Target, a RidA family protein from Actinomycetes (possibly one domain of it): MTITIETTPVDETGRLVHAEDATAQLCLAFARLESALAARGLGASAITGLLVRTCTPADPSDLADLVEEWLDGAPVPVDLVGVAHLALPGMLVELSAQVPFTHSDPDPKDRP

Starting binder, a nanobody of 112 residues: EVQLVESGGGLVQAGGSLRLSCVASGITFSTPILAWYRQPPGNERDWVATIMRRTATPADSVKGRFTVSRDNAKNTLYLQMNSLEPEDTATYYCWDFDEEIWGQGTLVTVSS

The two are predicted to dock like this:
């Protein structure tokens, strides 16, 4: 069983940061993905599929290079896909990572 | 024991410069993504900048004034702050996304 972790370039208040800068947005989305993986005791090598959605394919090689830098040799299948728009004005990047579900994951219903 | 220790803060006049350091002990920086955050007096922590292995991404409010770097041989993260403004007054923290730990912080006070 897998779950999907989606991360976007928003800060902890839900605000888009780095509008119009796809490289900065990707870095932040990766930082949030790394935090979400670490909360589950996982690293990048646990990802079974990584989808990078972008609104601006005009320079996809820079985004692909940054993805490769983040993976640092982890054998993760990656799709880099151009889309017409994302959830917020100025948002250029969204990550979706499929990871194994673990029985140590917190159950949302257990919150008080 | 795992610790992050920030240093280099102090009192500086507007327009001045400071260089902050964050030294890790008990671990080697193992994540590709490290960050600086700051907490202005009476406010929440704000993101300042993130660095992957070689790609640094500053927040818009500090872009062009702050530079992040890392020296993995010394287990040290740096923040070079130039053209400081009173709005930069805050306690500065380093953060390791993989270890999910904060340092104790170093106070920067920028006087007009």
């Amino acid at each position: 069983m897998t779950i999907t972790i989606e991360t976007t370039p928003v800060d902890e208040t839900g605000r888009l940061v780095h509008a119009e800068d796809a490289t900065a947005q990707l870095c932040l989305a990766f930082a949030r993905l790394e935090s979400a993986l670490a909360a589950r005791g996982l690293g990048a090598s646990a990802i079974t599929g990584l989808l990078v959605r972008t609104c601006t394919p005009a320079d996809p090689s820079d985004l692909a290079d940054l993805v490769e830098e983040w993976l640092d040799g982890a054998p993760v299948p990656v799709d880099l896909v151009g889309v017409a728009h994302l959830a917020l004005p100025g948002m250029l990047v969204e990550l979706s990572a499929q990871v194994p579900f673990t029985h140590s994951d917190p159950d949302p219903k257990d919150r008080p | 024991e795992v610790q992050l220790v920030e240093s280099g803060g102090g009192l500086v006049q507007a327009g001045g410069s400071l260089r902050l350091s964050c030294v890790a002990s008990g671990i080697t920086f193992s994540t590709p993504i490290l960050a600086w955050y700051r907490q202005p007096p009476g406010n929440e922590r704000d993101w300042v900048a993130t660095i992957m292995r070689r790609t640094a991404t500053p927040a818009d409010s500090v872009k062009g004034r702050f530079t992040v770097s890392r020296d993995n041989a010394k287990n040290t993260l740096y923040l070079q702050m130039n053209s400081l403004e009173p709005e930069d007054t805050a306690t500065y923290y380093c953060w390791d996304f993989d270890e999910e730990i904060w340092g104790q912080g170093t106070l920067v006070t920028v006087s007009s």

The site is mostly helical. It offers a largely nonpolar patch (A24, C27, L28, F30, A31, L66, W70), acidic residues (E34, D62, E69, D72), and loops bearing V10, H18 and D21. At the start, the binder's CDR2 lies against target L66, E69 and W70, while CDR1 and CDR3 meet the helix around target A31 and E34. Numbering runs sequentially along each chain, not by an antibody scheme.

Every structure and outcome here is a model's prediction, and none was measured in a lab. Each step edits the running best, initially the starting nanobody, and is compared with it.

Q: What does P58Q/A59T, in CDR2, do?

A: It is predicted to be tolerated, scoring about level, so the start remains the running best. Both old residues only graze target H18, and neither replacement makes a lasting contact. There seems to be little at stake here.

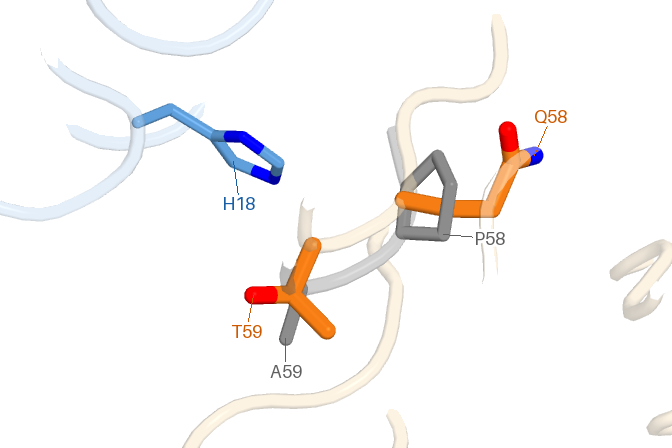
P58Q/A59T near target H18, with old side chains in gray, new ones in orange and target residues in blue. Here and below, any dashes link polar atoms that lie close in one sampled model; the text goes by what most predictions agree on, which may be fewer bonds.

Q: How does M52L/T55K, also in CDR2, fare?

A: It is predicted to be advantageous and becomes the running best. L52 keeps methionine's contacts with target L66, E69 and W70 but gives up C27 and F30. K55 trades threonine's hydrogen bond to target E69 for packing along D65 and E69. The pose shifts, bringing binder I33 onto target C27. A positive charge plausibly suits this acidic stretch, though either edit could be responsible.

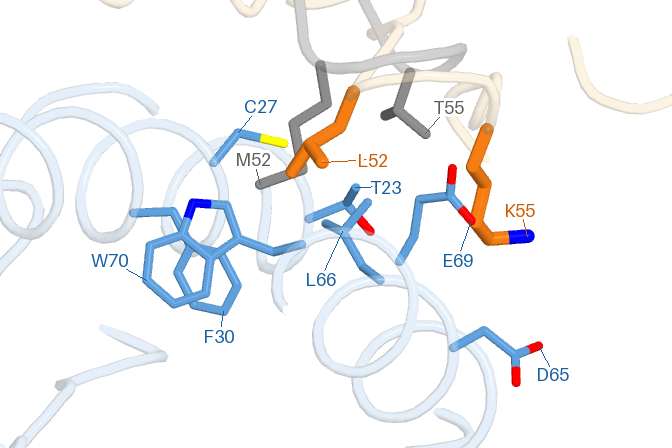
M52L/T55K with target C27, F30, D65, L66, E69 and W70.

Q: What about I33F/R53A/T57Y, across CDR1 and CDR2?

A: It scores below the running best. In a shifted pose, F33 touches target W70 instead of C27 and A31, and Y57 adds target L66 to its T23 contact. A53 holds only a backbone hydrogen bond to target E69, where arginine lay across E69, W70 and D72. Losing that long side chain may be part of the cost.

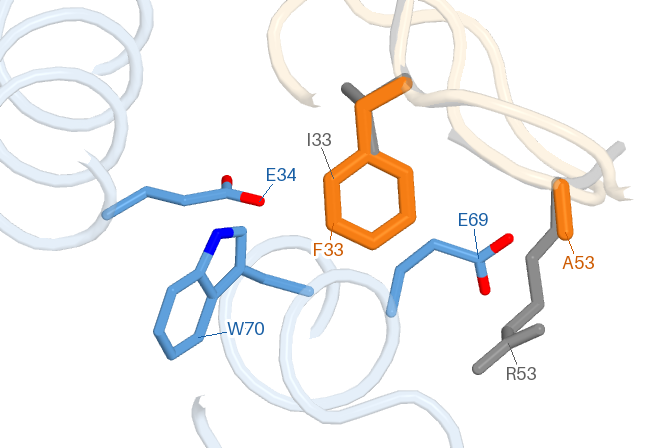
I33F/R53A with target E34, E69 and W70, the old binder laid onto the new pose.

Q: And R54S/F97L/D98R, in CDR2 and CDR3?

A: This is a predicted loss. S54 keeps the backbone hydrogen bond to target E69 and adds another. L97 sits on target L28 and A31, where phenylalanine covered C27 and L28. R98 removes a negative charge beside target E34 but hardly reaches it. Binder E100 also loses its salt bridge to target R32, so several causes are possible.

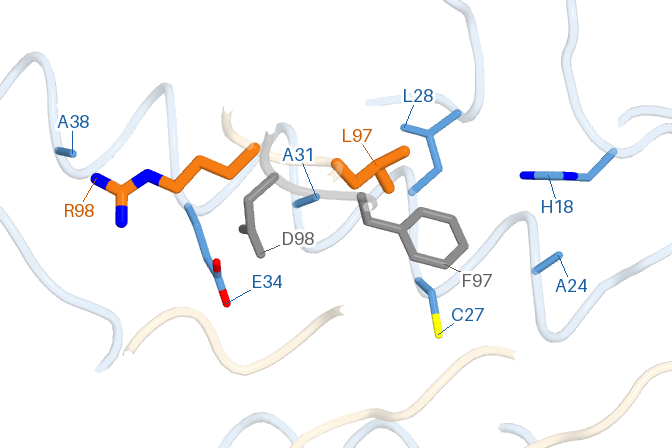
F97L/D98R with target C27, L28, A31, E34 and A38.

Q: Where does T50N/L52F/F97L, in the same two loops, lead?

A: To a large predicted loss, with no reliable pose to inspect. In the running best, these positions touch target C27, L28, L66 and W70. A polar amide at 50, added bulk at 52 or the missing ring at 97 could each disturb that packing.

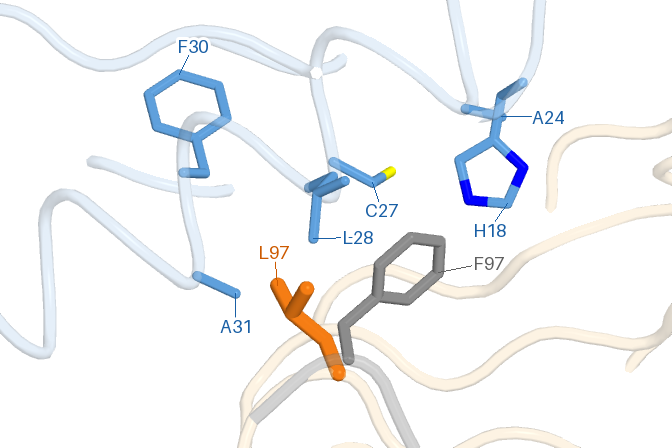
F97L with target C27, L28 and A31, the variant laid onto the earlier design's pose.

Q: What happens with R53K/T57K/D98H, again in CDR2 and CDR3?

A: It scores far above the running best and takes its place. K53 still lies on target E69, W70 and D72, without arginine's hydrogen bonds. K57 leaves target T23 for a salt bridge with D62. H98 packs against target A31 and hydrogen bonds to E34, where aspartate had set like charges together. Binder F29 also settles on target E34 and S35. Better charge matching is a likely reason, but the edits share the credit.

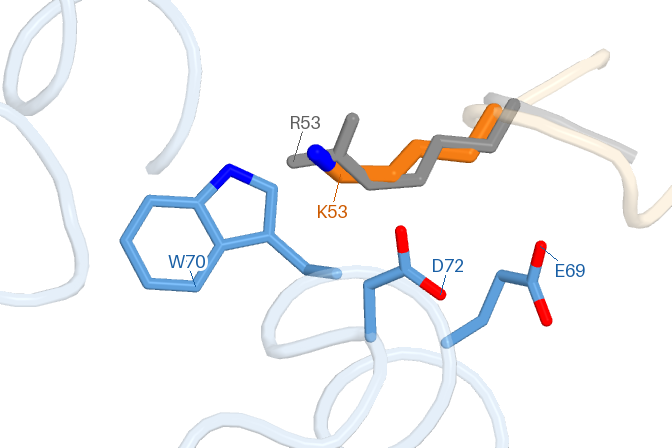
R53K with target E69, W70 and D72.

Q: How is R54G/F97K received?

A: It is predicted to be severely damaging, and no trustworthy pose emerges. R54 now forms salt bridges with target E69 and D72, which glycine cannot do. F97 covers target A24, C27 and L28, presumably a poor home for lysine's charge.

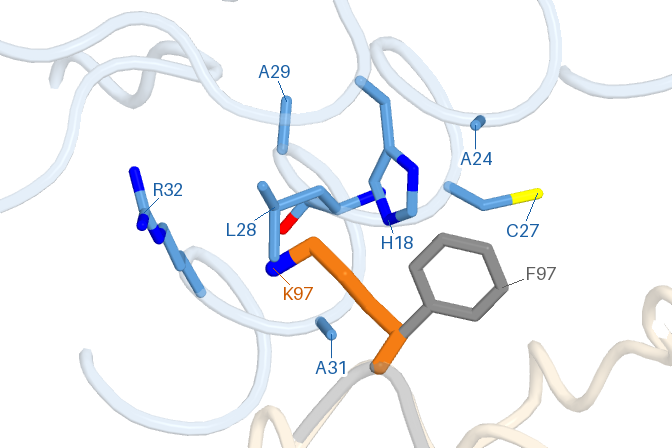
F97K with target A24, C27 and L28, the variant laid onto the earlier design's pose.

Q: What comes of I33W/K53Y/E100Y, one edit in each CDR?

A: The trio is predicted to destabilize the complex greatly, leaving the pose uncertain. I33 had fitted against target C27, F30 and A31, K53 had lain beside target acids, and E100 had paired with target R32. The new rings may crowd the interface while removing useful charges.

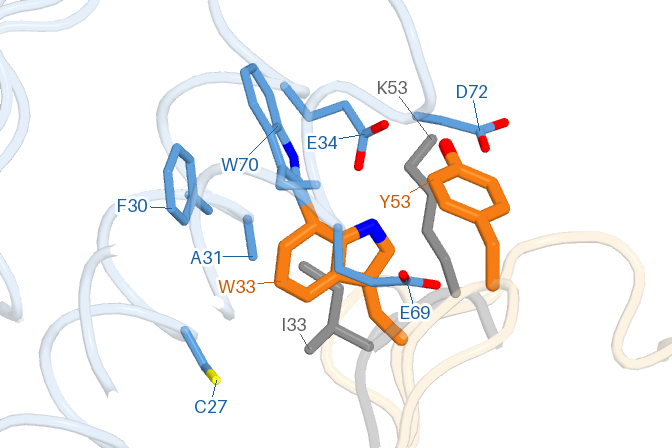
I33W/K53Y with target C27, F30, A31, E69, W70 and D72.

Q: Does T28D/T50V, in CDR1 and CDR2, change anything?

A: It is predicted to be neutral, and the running best stays. Binder position 28 makes no regular contact with either side chain. V50 rests on target T23, which threonine only brushed. Elsewhere, binder K53 gains a salt bridge to target E34 while binder F29 loses its contacts, perhaps an even trade.

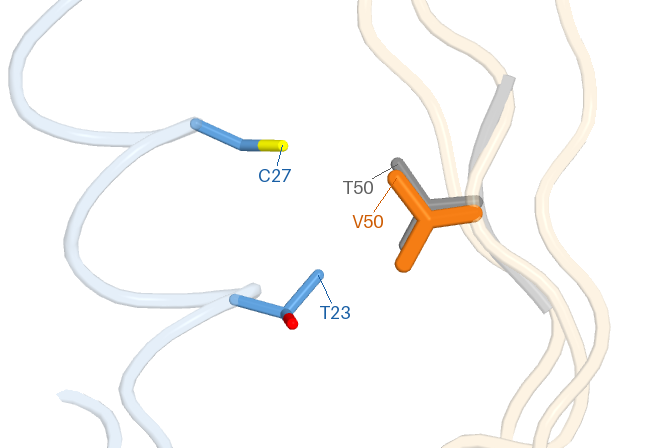
T50V with target T23 and C27.

Q: What is the effect of R54E/H98F?

A: It scores far below the running best. E54 loses all of arginine's hold on target E69 and D72, as expected of an acid facing acids. F98 touches target A31 and S35 but cannot make histidine's hydrogen bond to E34. Both edits may contribute.

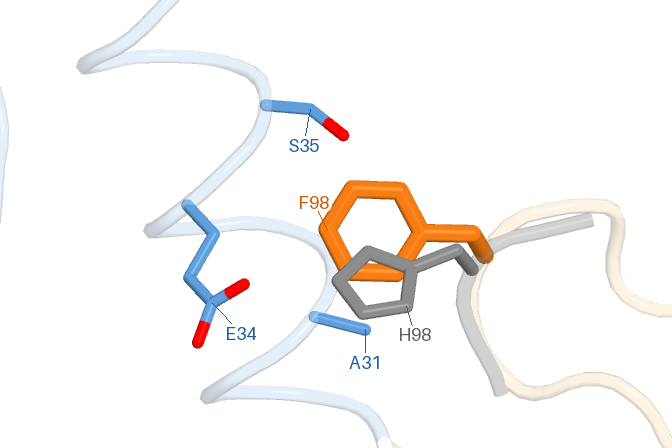
H98F with target A31, E34 and S35.

Q: How does W95Y/E100D, within CDR3, compare?

A: It is predicted to be damaging. Y95 preserves tryptophan's packing and hydrogen bond with target H18. D100, one carbon shorter than glutamate, loses target L28 and the R32 salt bridge and merely skims V17. Shorter reach is the likelier culprit, although it is not tested alone.

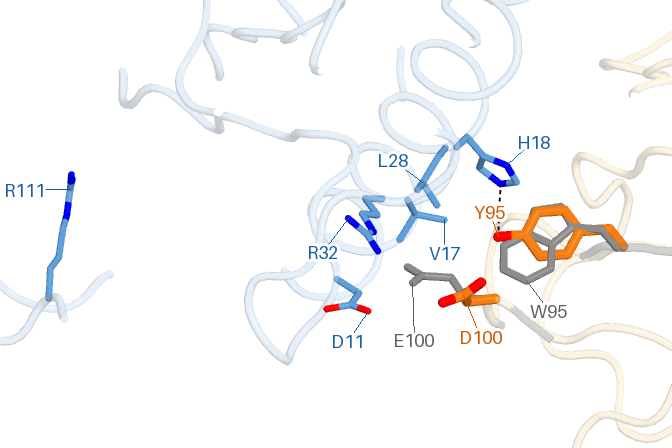
W95Y/E100D with target V17, H18, L28 and R32.

Q: What does F29L/L52Y/F97W, spanning the three CDRs, bring?

A: A large predicted loss, without a dependable pose. L52 had nestled against target F30, L66 and W70, and F97 against target A24, C27 and L28. Larger rings may not fit either place, and position 29 loses the ring that lay on target E34 and S35.

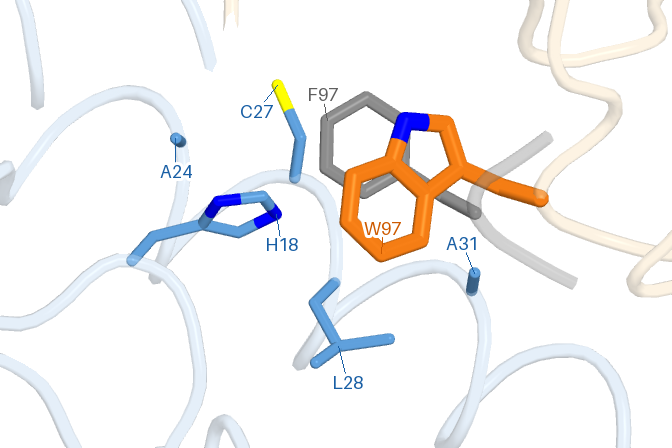
F97W with target A24, C27 and L28.

Q: And F29L/L52G?

A: This too is predicted to be very damaging. L29 drops away from target E34 and S35. G52 gives up target F30, L66 and W70, and binder I33 loses target F30 and A31. With no side chain at 52, the nonpolar patch is probably left underfilled.

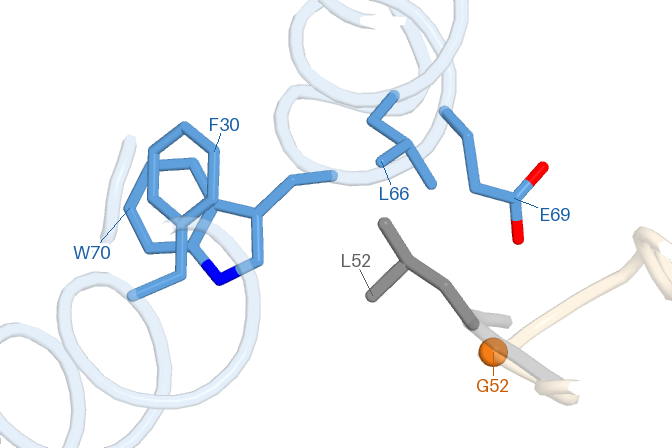
L52G with target F30, L66, E69 and W70.

Q: How does F29I/I33L/K57Y turn out?

A: It scores below the running best. I29 makes no lasting contact, and L33 keeps only target A31, losing C27 and F30. Y57 exchanges the salt bridge to target D62 for packing on L66 and a hydrogen bond to the D65 backbone. Even between the isomers at 33, shape may matter.

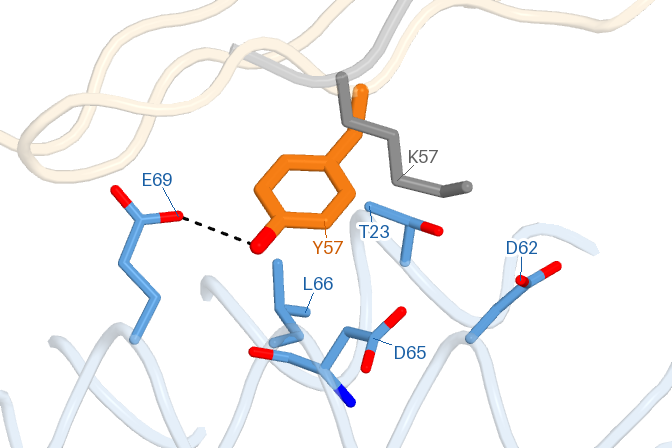
K57Y with target D62, D65 and L66.

Q: What follows from I33W/R54H/E100K?

A: The model predicts a heavy loss and cannot place the binder with confidence. Tryptophan may overfill isoleucine's niche by target F30. H54 is unlikely to replace arginine's salt bridges, and K100 would put a positive charge where glutamate met target R32.

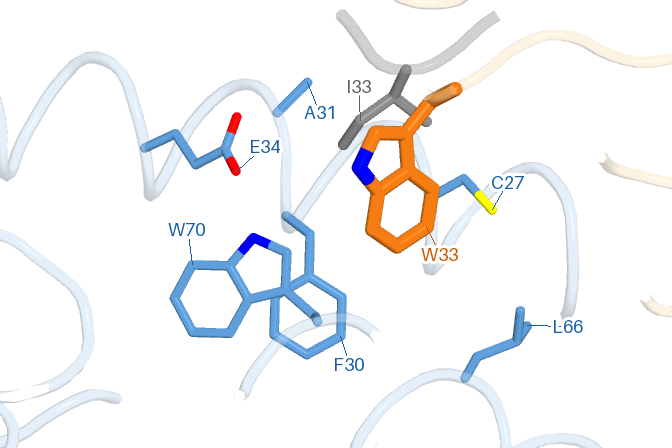
I33W with target C27, F30 and A31.

Q: What of L52E/K53R/R54N, three neighbors in CDR2?

A: They are predicted to destabilize the complex sharply, and no convincing pose results. Arginine occupied position 53 in earlier running bests, so suspicion falls on the others. E52 brings charge to a spot that faced target F30, L66 and W70, and N54 removes the charge that paired with target E69 and D72.

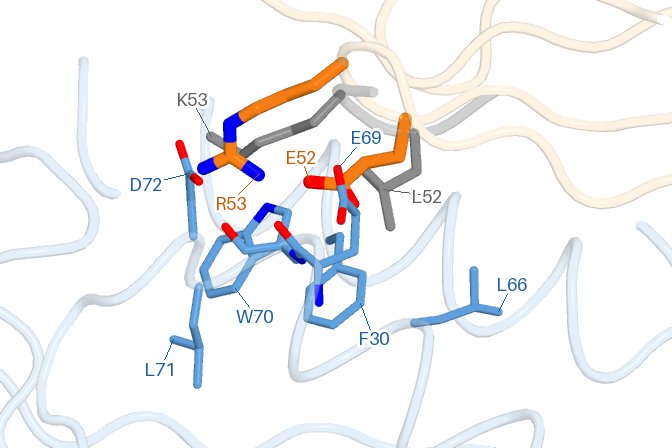
L52E/K53R with target F30, L66, E69, W70 and D72, the variant laid onto the earlier design's pose.

Q: How does T50V/E100Q, in CDR2 and CDR3, score?

A: It is a predicted gain and the new running best. V50 packs on target C27, which threonine scarcely met. Q100 gives up the salt bridge to target R32 but keeps L28, adds D11 and hydrogen bonds to the V10 backbone. A neutral amide of glutamate's length may sit more easily beside acidic D11. T50V brought no gain alongside T28D, which points toward Q100 without isolating it.

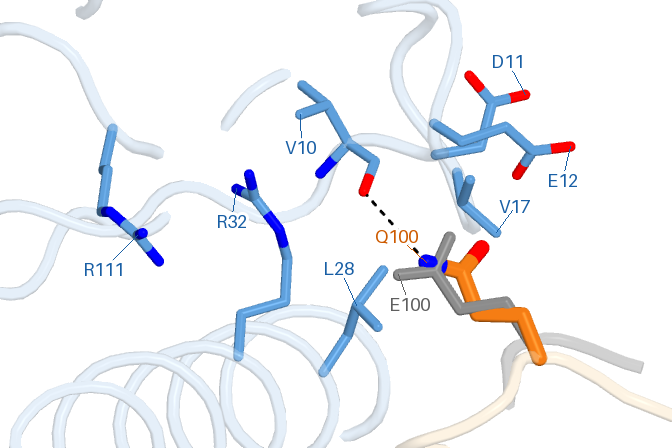
E100Q with target V10, D11, L28 and R32.

Q: What does F29R/V50T, in CDR1 and CDR2, do?

A: It scores far below the running best. F29 had spread over target E34, S35 and A38, whereas R29 only grazes S35, and T50 loosens the contact with target C27. Threonine served in earlier running bests, so the lost ring is the stronger suspect, and a nearby acid evidently does not ensure a salt bridge.

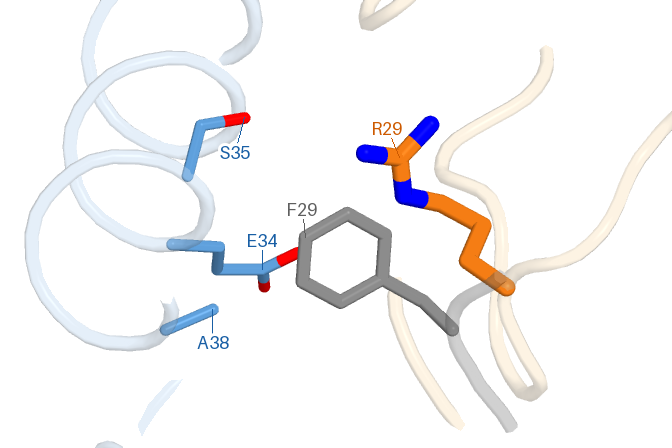
F29R with target E34, S35 and A38.

The overall best carries T50V/M52L/R53K/T55K/T57K/D98H/E100Q. It scores far above the start, with a confidently predicted interface.

Its sequence: EVQLVESGGGLVQAGGSLRLSCVASGITFSTPILAWYRQPPGNERDWVAVILKRKAKPADSVKGRFTVSRDNAKNTLYLQMNSLEPEDTATYYCWDFHEQIWGQGTLVTVSS

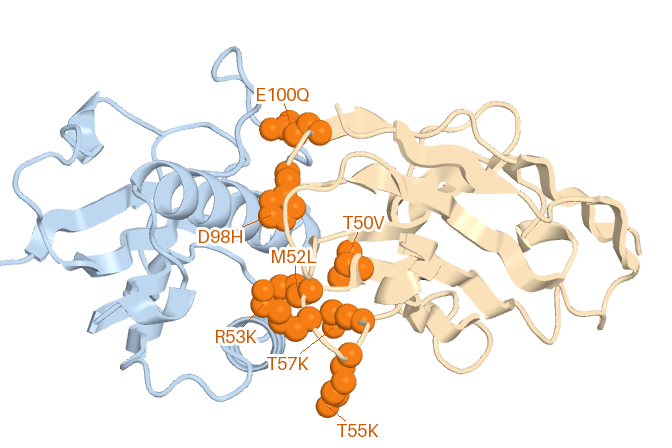
The whole final complex, with the target in pale blue, the binder in pale orange and side chains that differ from the start as orange spheres.

What does this target want from a binder? The predictions favor well-fitted nonpolar side chains over the patch around target C27, L28, F30 and W70: isoleucine at binder position 33, valine at 50, leucine at 52 and phenylalanine at 97. A second phenylalanine, at 29, covers target E34, S35 and A38.

On the acidic side, they favor a basic CDR2. Binder K53 pairs with target E34, R54 pairs with target D72, and K55 lies along target E69. K57 ends up packed on target T23 and L66, so its earlier salt bridge appears dispensable. In CDR3, neutral hydrogen bonders are preferred, with H98 meeting target E34 and Q100 reaching the target V10 backbone.

The changes to avoid, each seen only alongside other edits, are larger rings at 33, 52 or 97, charge or glycine in the nonpolar patch, a shorter side chain at 100, and the loss of F29 or R54.